Mutating a nanobody against a Bacteroidales peptidase domain

The target was a peptidase S24/S26A/S26B/S26C domain-containing protein from unclassified Bacteroidales.

Target sequence: MDKIEVANDILLGSISEMLAEGREVKMTPKGSSMHPFIRGDVDIVTLARKDCIGTGDIVLARIGKRYVMHRIIRIDGDDVTLMGDGNTKGVEKCTTADICGTVISITTPSGKSRTPGKGRLWRALKPIRRYLLAIYRKIII

Starting nanobody (numbered sequentially, not by an antibody scheme): QVQLVETGGGLVQPGGSLRLSCTASGFIFSMYPMTWYRQAPGKQRELVAVIFTDDGGTNYTDSVRGRFTISRDNTKNMVYLQMNSLKPEDTAVYYCNVQIGGSWGQGTQVTVSS

Computed backbone of the complex, before any changes:
């Protein structure tokens, strides 16, 4: 077996604690669930705890024993619904208390930074998202 | 291309110390957290320690906490692992890592033998 099992609890737990202390934290997310806007194992995200979170924010949330980094697609009081930009189905439900931090910047390996958008157009394109992602993933790794 | 070169392993008696070094290239070193992993024969690779970019925030797996210290030098593109009070269960190949495309070095063997 050559696949490496990373203890996400240690790494992500450390990030969560640093965010709770009011620190900004950089990390490289895993996976494709935030395609096309964040490339796992490639891009760096900067996380910070923010007092005001809303629909369109990309957040790190702890849901049960796992962490997800997804976009808020609905927020109603304390109830939060998340969905990965790279997902065509499935959402996560959590509360505002489960939010560890918000992505405030995305940096490429070359050092170029951008502010994440709210994803209004991408969310509106949800009915054709599977096709757009299929094309995107065939063109890129 | 990401390159990671680990050095400083060796044979040491229980209770001894070693300092591992890792030279990194092919990426903007100061932008990334760096980690040490280890892999004992027949076991899965496990995370040992992490050091973040902001003022050296660190964390460790429980079995090494208080004995190992991770550090980095952004001017030299180096990450270090100071290993004290070594135990036979610390015997493994040690790897530094950066989460970019799954790149790994050859690792450095640490053997703790009575």
């Amino acid at each position: 077996m050559d696949k490496i099992e990373v203890a996400n609890d240690i790494l992500l737990g450390s990030i969560s604690e640093m965010l709770a202390e009011g620190r900004e934290v950089k990390m490289t997310p895993k996976g494709s669930s935030m395609h096309p806007f964040i490339r796992g194992d490639v891009d760096i995200v900067t996380l910070a705890r923010k007092d005001c979170i809303g629909t369109g924010d990309i957040v790190l949330a702890r849901i049960g024993k796992r962490y997800v980094m997804h976009r808020i697609i609905r927020i109603d009081g304390d109830d939060v619904t998340l969905m990965g930009d790279g997902n065509t189905k499935g959402v996560e439900k959590c509360t505002t208390a489960d939010i560890c931090g918000t992505v405030i910047s995305i940096t490429t390996p070359s050092g170029k930074s951008r502010t994440p958008g709210k994803g209004r157009l991408w969310r509106a394109l949800k009915p054709i998202r599977r096709y757009l992602l299929a094309i995107y993933r065939k063109i890129i790794i | 291309q990401v390159q990671l070169v680990e050095t400083g392993g060796g044979l040491v008696q229980p209770g001894g110390s070693l300092r591992l070094s890792c030279t990194a290239s092919g990426f903007i070193f100061s932008m990334y957290p760096m980690t040490w992993y280890r892999q004992a024969p027949g076991k899965q690779r496990e995370l040992v320690a992490v050091i973040f970019t902001d003022d050296g925030g660190t964390n460790y797996t429980d079995s090494v906490r208080g004995r190992f210290t991770i550090s980095r030098d952004n001017t030299k593109n180096m990450v270090y692992l100071q290993m004290n009070s070594l135990k036979p269960e610390d015997t493994a190949v040690y790897y530094c890592n950066v989460q970019i495309g799954g790149s790994w070095g050859q690792g450095t063997q640490v053997t703790v033998s009575s």

All structures and effects on binding were computational predictions, based on how each modelled interface was judged, and none was measured.

Trial 1. F52M was predicted to weaken binding to the target severely. F52, in the nanobody's CDR2, had rested against the target's helical residues L11, S14, I15 and M18 and its strand residue V25. With methionine there, no reliable complex could be modelled. This largely hydrophobic patch probably suited a broad, rigid ring better than a flexible chain. The starting design was kept.

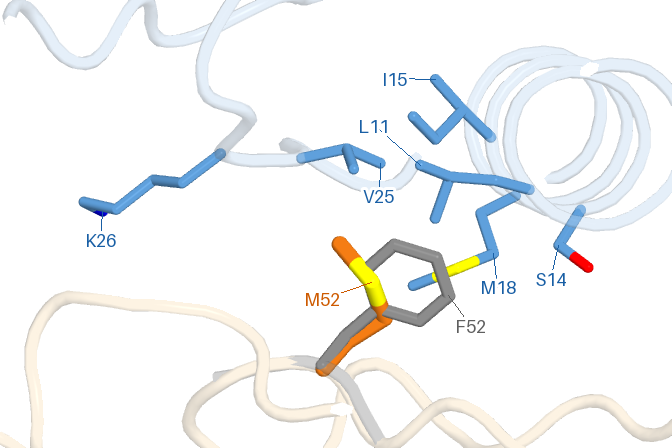
F52M laid onto the earlier pose near target L11, S14, I15, M18 and V25, with the old side chain gray, the new one orange and target residues blue. Throughout, dashed lines are the polar contacts of just the one model drawn; the discussion ignores those that don't recur across predictions.

Trial 2. With D55Q in place, the target was predicted to be engaged better than by the starting design. D55 in CDR2 had made no lasting contact, whereas Q55 hydrogen-bonded through its backbone to target R23. Nanobody E46 also gained a salt bridge with target K3, and nanobody L47 met target L11. Removing a negative charge near target E24 may have helped the loop settle. The mutation was carried forward.

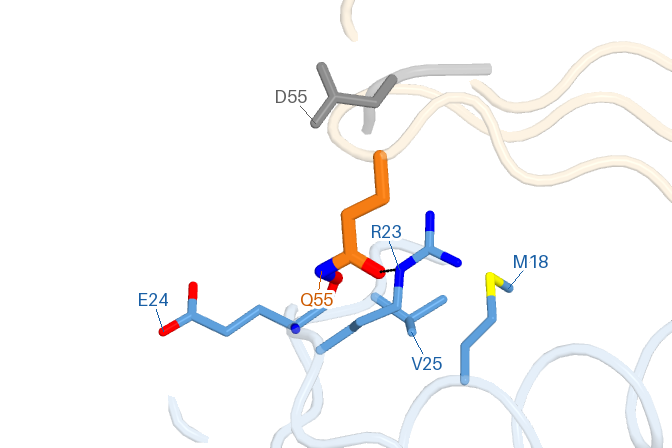
D55Q beside target M18, R23, E24 and V25.

Trial 3. Introducing Y32R gave a predicted improvement in binding. Y32 in CDR1 had only leaned on target I44. Arginine kept that contact and added hydrogen bonds to target T28 and the backbone of V42, plausibly because its long stem could pack while its tip reached polar partners. Nanobody P33 gained contact with target K26 and M27, although nanobody Q99 lost its bonds to the backbone of target T28 and P29. This became the best design so far.

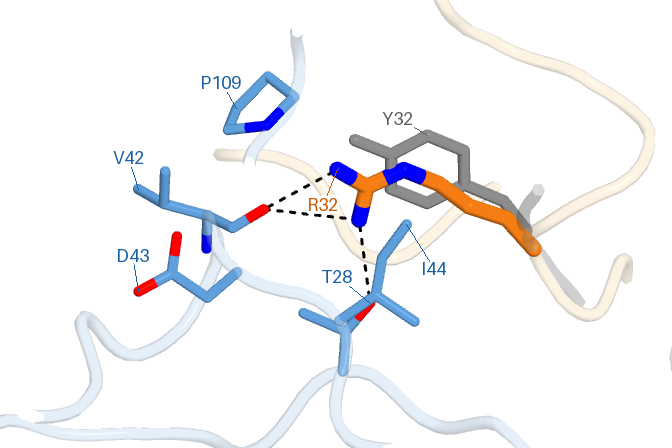
Y32R with target T28, V42, D43 and I44.

Trial 4. Under I100R, predicted binding was far worse. I100 in CDR3 had just grazed target D41. The arginine lay against target L11 and K30 and formed no salt bridge with D41, while nanobody R32 lost its bond to the backbone of target V42. A positive charge left between a leucine and a lysine may have been costly in this pose. The mutation was not kept.

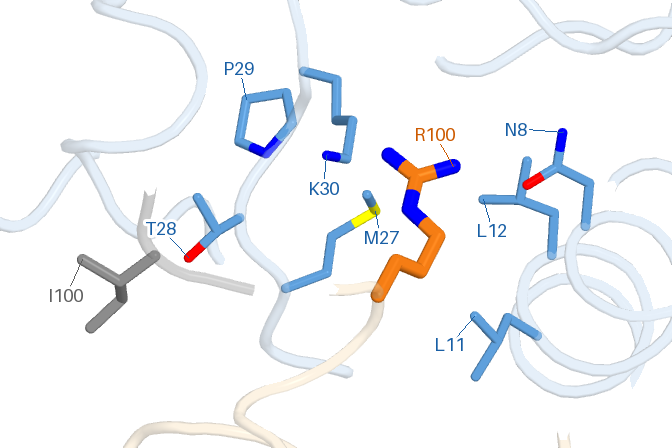
I100R, with the old binder laid onto the new pose, near target L11, T28 and K30.

Trial 5. The D54F+Q55H mutant was expected to bind far less avidly than the best design so far. In CDR2, the backbone of D54 had hydrogen-bonded to target R23, which Q55 touched lightly. The mutant gave no dependable pose. Rings may have fitted poorly against this charged target loop, but the two mutations could not be judged separately, and both were dropped.

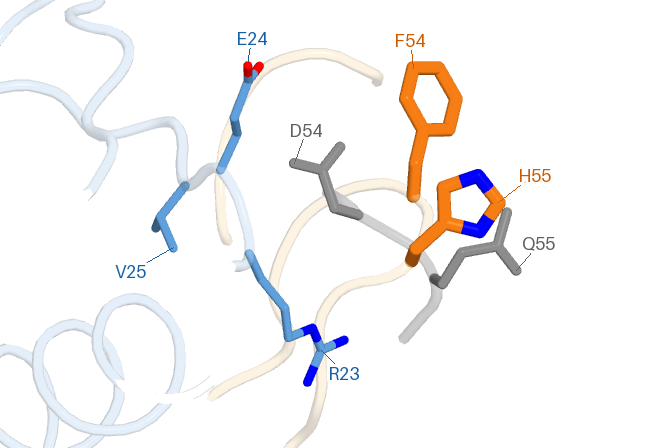
D54F+Q55H beside target R23, E24 and V25.

Trial 6. G57Y weakened predicted binding. G57 in CDR2 had only brushed target M18 and R23. Tyrosine packed against target S14 and M18 and hydrogen-bonded to E17, but nanobody L47 and V50 lost their packing on target L11, even as F52 regained it. The local gains may have come at the price of a shifted fit along the helix. Glycine stayed.

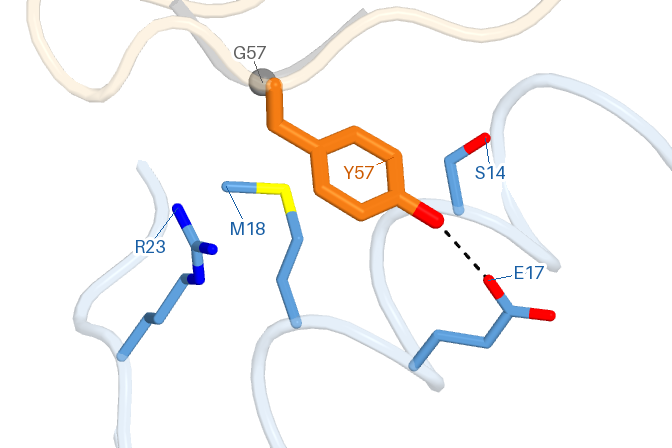
G57Y with target S14, E17, M18 and R23.

Trial 7. With I28S+G101Y in place, modelled engagement of the target was far worse than for the best design so far. I28 in CDR1 had skimmed target P109, S110 and G111, and G101 in CDR3 had formed a backbone-to-backbone hydrogen bond with target D41. No credible pose remained. Tyrosine may have disturbed a close approach that glycine allowed, though the serine could also have been responsible. Neither was kept.

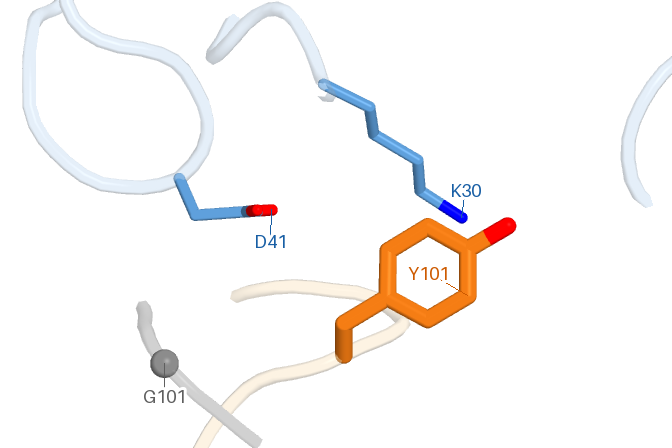
G101Y laid onto the earlier pose near target K30 and D41.

Trial 8. Introducing F52R brought a steep decline in predicted binding. The phenylalanine had covered target S14, I15, M18 and V25, and with arginine the complex could not be placed with confidence. A charge was probably unwelcome on this greasy surface, but since methionine had also fared badly, loss of the ring's shape was the likelier common cause. F52 was retained.

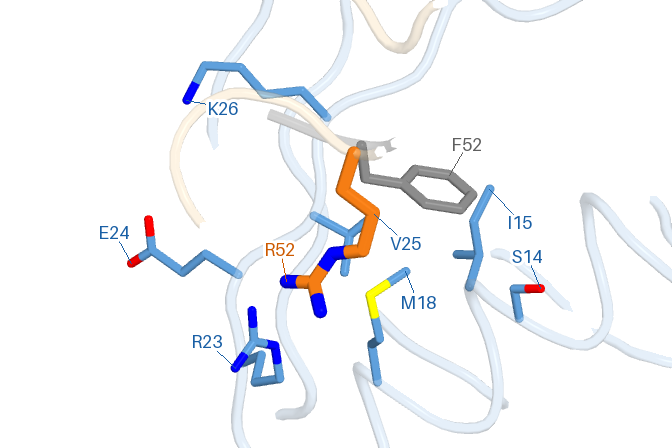
F52R laid onto the earlier pose near target S14, I15, M18 and V25.

Trial 9. Under T53V, binding was computed to be far worse. T53 in CDR2 had been in marginal contact with target K26, and valine packed against it more fully. However, nanobody P33 lost contact with K26, and framework residues Q44 and E46 lost their packing on target K3. Exchanging a hydroxyl for a methyl may have altered how the loop sat, though the contacts hardly explained so large a drop. Threonine stayed.

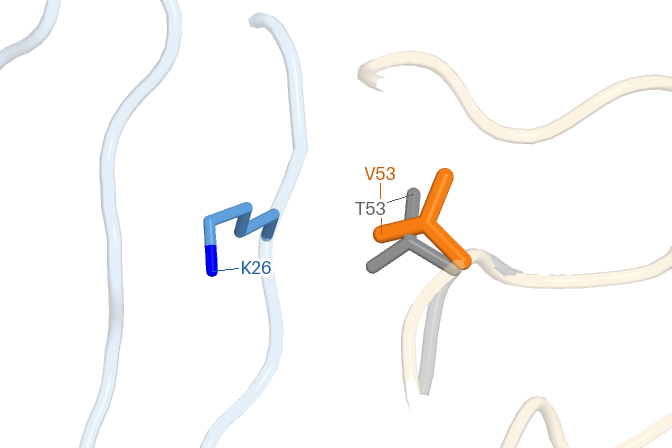
T53V next to target K26.

Trial 10. The T35I+I100R mutant was expected to bind more avidly than the best design so far. T35 in CDR1 had grazed target L11, and I35 made no consistent target contact. R100, replacing an isoleucine that scarcely reached target D41, now formed a salt bridge with it and packed on target T28 and K30, despite K30's like charge. Nanobody R32 again lost its bond to target V42. Since I100R alone had done badly on the same parent, I35 apparently helped indirectly, perhaps by repositioning CDR3. T35I was never tried alone. Both mutations were carried forward.

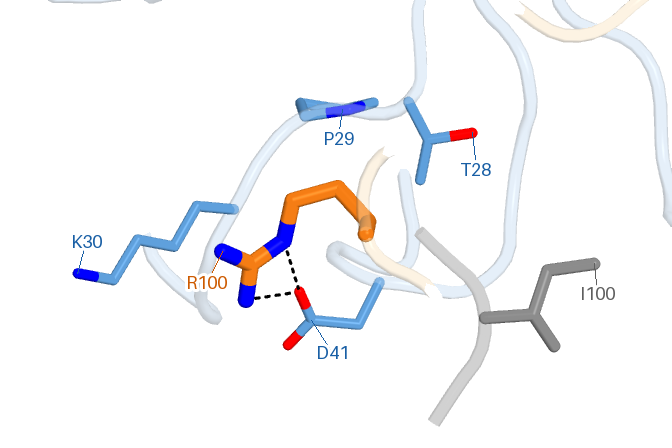
I100R, with the old binder laid onto the new pose, near target T28, K30 and D41.

Trial 11. Q99W was predicted to weaken binding. Q99 in CDR3 had packed on target T28 and hydrogen-bonded to its backbone. Tryptophan instead bonded to target N8 and lay against L11, L12 and M27. Nanobody R100 took over the backbone bond but lost its packing on T28, and nanobody P33 came away from target K26 and M27. The bulky ring seemed to displace its neighbours, and it was discarded.

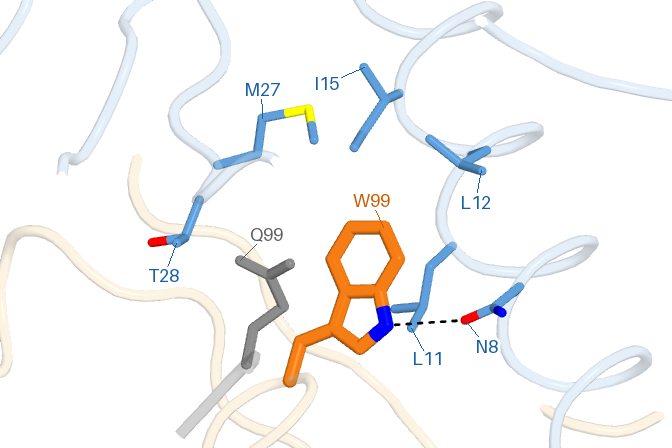
Q99W among target N8, L11, L12, M27 and T28.

Trial 12. With R100L in place, the target was predicted to be engaged less well than by the best design so far. Leucine preserved the packing on target T28 and K30 and removed the like-charge pairing with K30, but it could not form the salt bridge to target D41. In this background, the bridge appeared to outweigh the repulsion. R100 was retained.

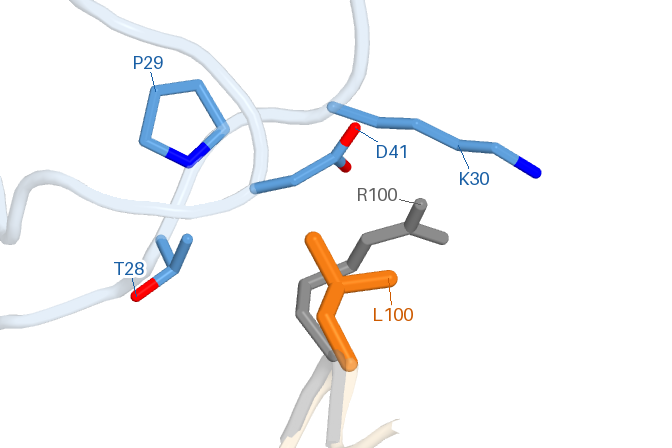
R100L with target T28, K30 and D41.

Trial 13. Introducing G102N produced essentially no shift in predicted binding. Neither glycine nor asparagine at this CDR3 position made a sustained contact with the target, so the added amide presumably had nothing to offer. The best design so far was unchanged.

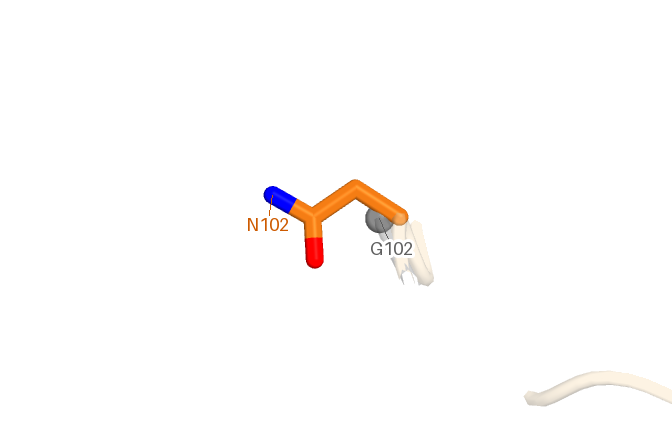
G102N, with no target residue close enough to be drawn.

Trial 14. Under G57M+R100D, predicted binding was far worse, and no trustworthy pose emerged. G57 had lightly touched target M18 and R23, while R100 had paired with target D41. Aspartate would have set one acid against another, a plausible cause, but the methionine's share was unknown. Both mutations were dropped.

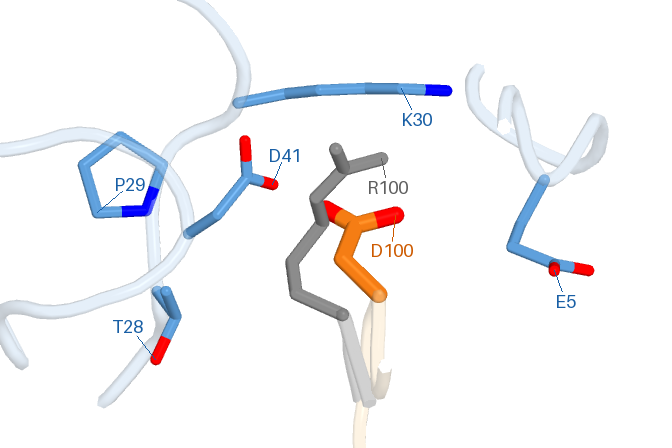
R100D near target T28, K30 and D41.

Trial 15. The G57W mutant was expected to bind about as avidly as the best design so far. Where glycine had made only glancing contact, tryptophan spread over target S14, E17, M18 and R23, with no contacts lost elsewhere. As with tyrosine, covering more of this surface brought no benefit, and the contacts did not show why. It was not adopted.

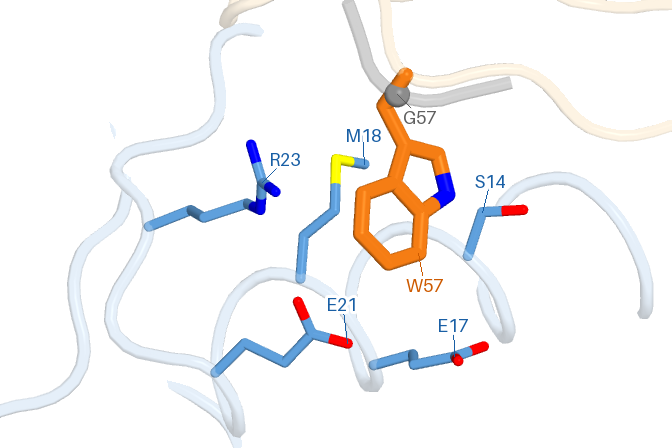
G57W against target S14, E17, M18 and R23.

Trial 16. V50A+R100E sharply weakened predicted binding and left no convincing pose. V50 in CDR2 had sat at the edge of target I10 and L11, and alanine would have reached less far. Glutamate removed R100's salt bridge to target D41 and reversed the charge. The result echoed the aspartate mutant, although here too the acid was not tested alone. Neither mutation was kept.

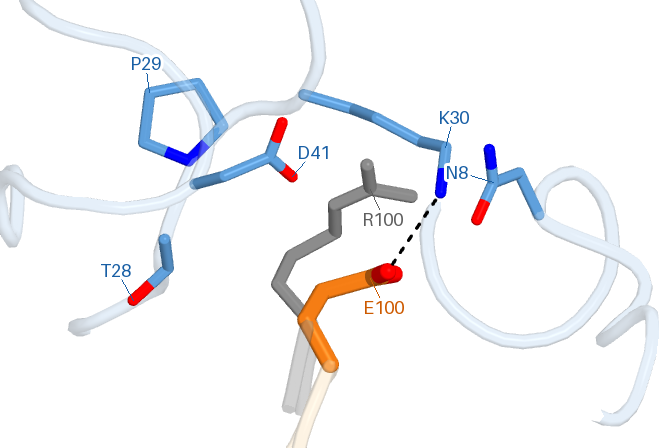
R100E near target T28, K30 and D41.

Trial 17. With F52I+N59R in place, modelled engagement was worse than for the best design so far. I52 kept the ring's contacts with target L11, S14, I15 and M18 but missed V25. In CDR2, N59 had packed on target I10 and hydrogen-bonded to S14. R59 kept the packing, traded that bond for one to the backbone of target G13, and formed a salt bridge with E17. Meanwhile, the salt bridges from nanobody E46 to target K3 and from nanobody D54 to target K26 disappeared. The nanobody may have shifted away from the strand, but neither mutation could be singled out, and both were dropped.

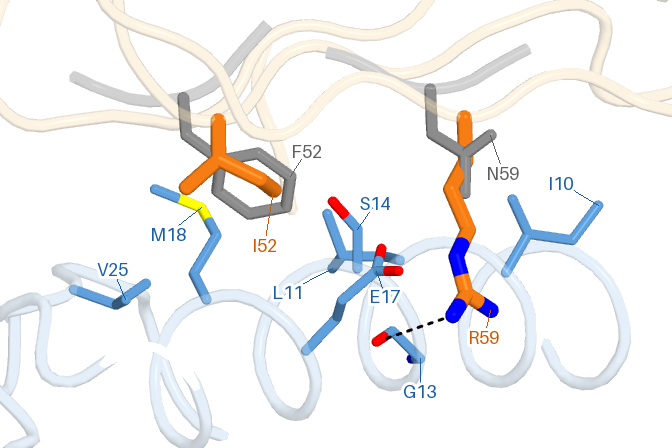
F52I+N59R with target I10, L11, G13, S14, E17, M18 and V25.

Trial 18. Introducing M31W led to a large decline in predicted binding. M31 in CDR1 had packed against target K26 and T107. Tryptophan kept those contacts and added target I44 and G111. The contacts did not account for the decline, though a rigid ring may have been harder to accommodate than flexible methionine. M31 was retained.

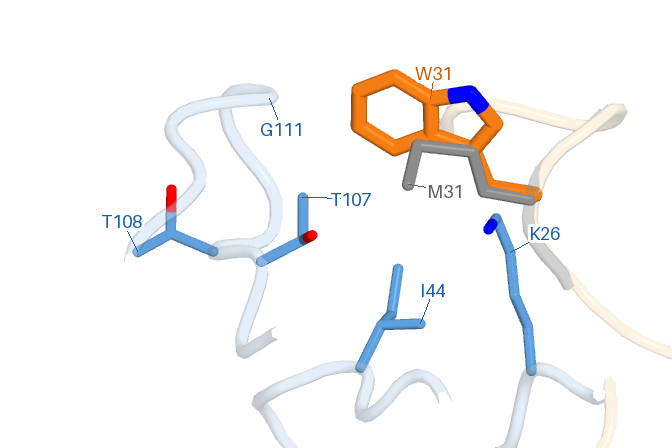
M31W with target K26, I44, T107 and G111.

The best design overall came from trial 10 and carried Y32R+T35I+D55Q+I100R. It had a confidently modelled interface and was predicted to bind far better than the starting nanobody.

Final sequence: QVQLVETGGGLVQPGGSLRLSCTASGFIFSMRPMIWYRQAPGKQRELVAVIFTDQGGTNYTDSVRGRFTISRDNTKNMVYLQMNSLKPEDTAVYYCNVQRGGSWGQGTQVTVSS

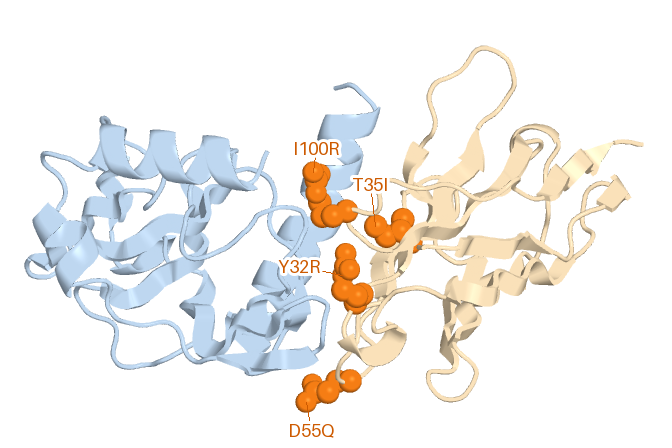
The final complex, with the target pale blue, the nanobody pale orange and the side chains that differ from the start as orange spheres.

The predictions favored a binder that spanned the target's helix and neighbouring strands, with phenylalanine at nanobody position 52 covering target L11, S14, I15, M18 and V25. Along the helix, nanobody L47 supplied hydrophobic packing on target A7 and I10, N59 bonded to target S14, and E46 paired with target K3. Nanobody M31 and P33 packed around target K26, with which D54 formed a salt bridge.

At the polar edges, the predictions favored arginine at position 32 to reach target T28 and I44, neutral glutamine at 55 beside target R23, and glutamine at 99 for the backbone of target T28. Arginine at 100 was favored for pairing with target D41, but only in the company of I35.

They disfavored replacing F52, putting tryptophan at 31 or 99, or exchanging T53 for valine. Acids at 100, rings at 54 and 55, and I28S+G101Y also fared badly, though only as paired mutations. Aromatic bulk at 57 and asparagine at 102 offered no gain. Extra contacts at one position were often no advantage, particularly when established ones were lost elsewhere.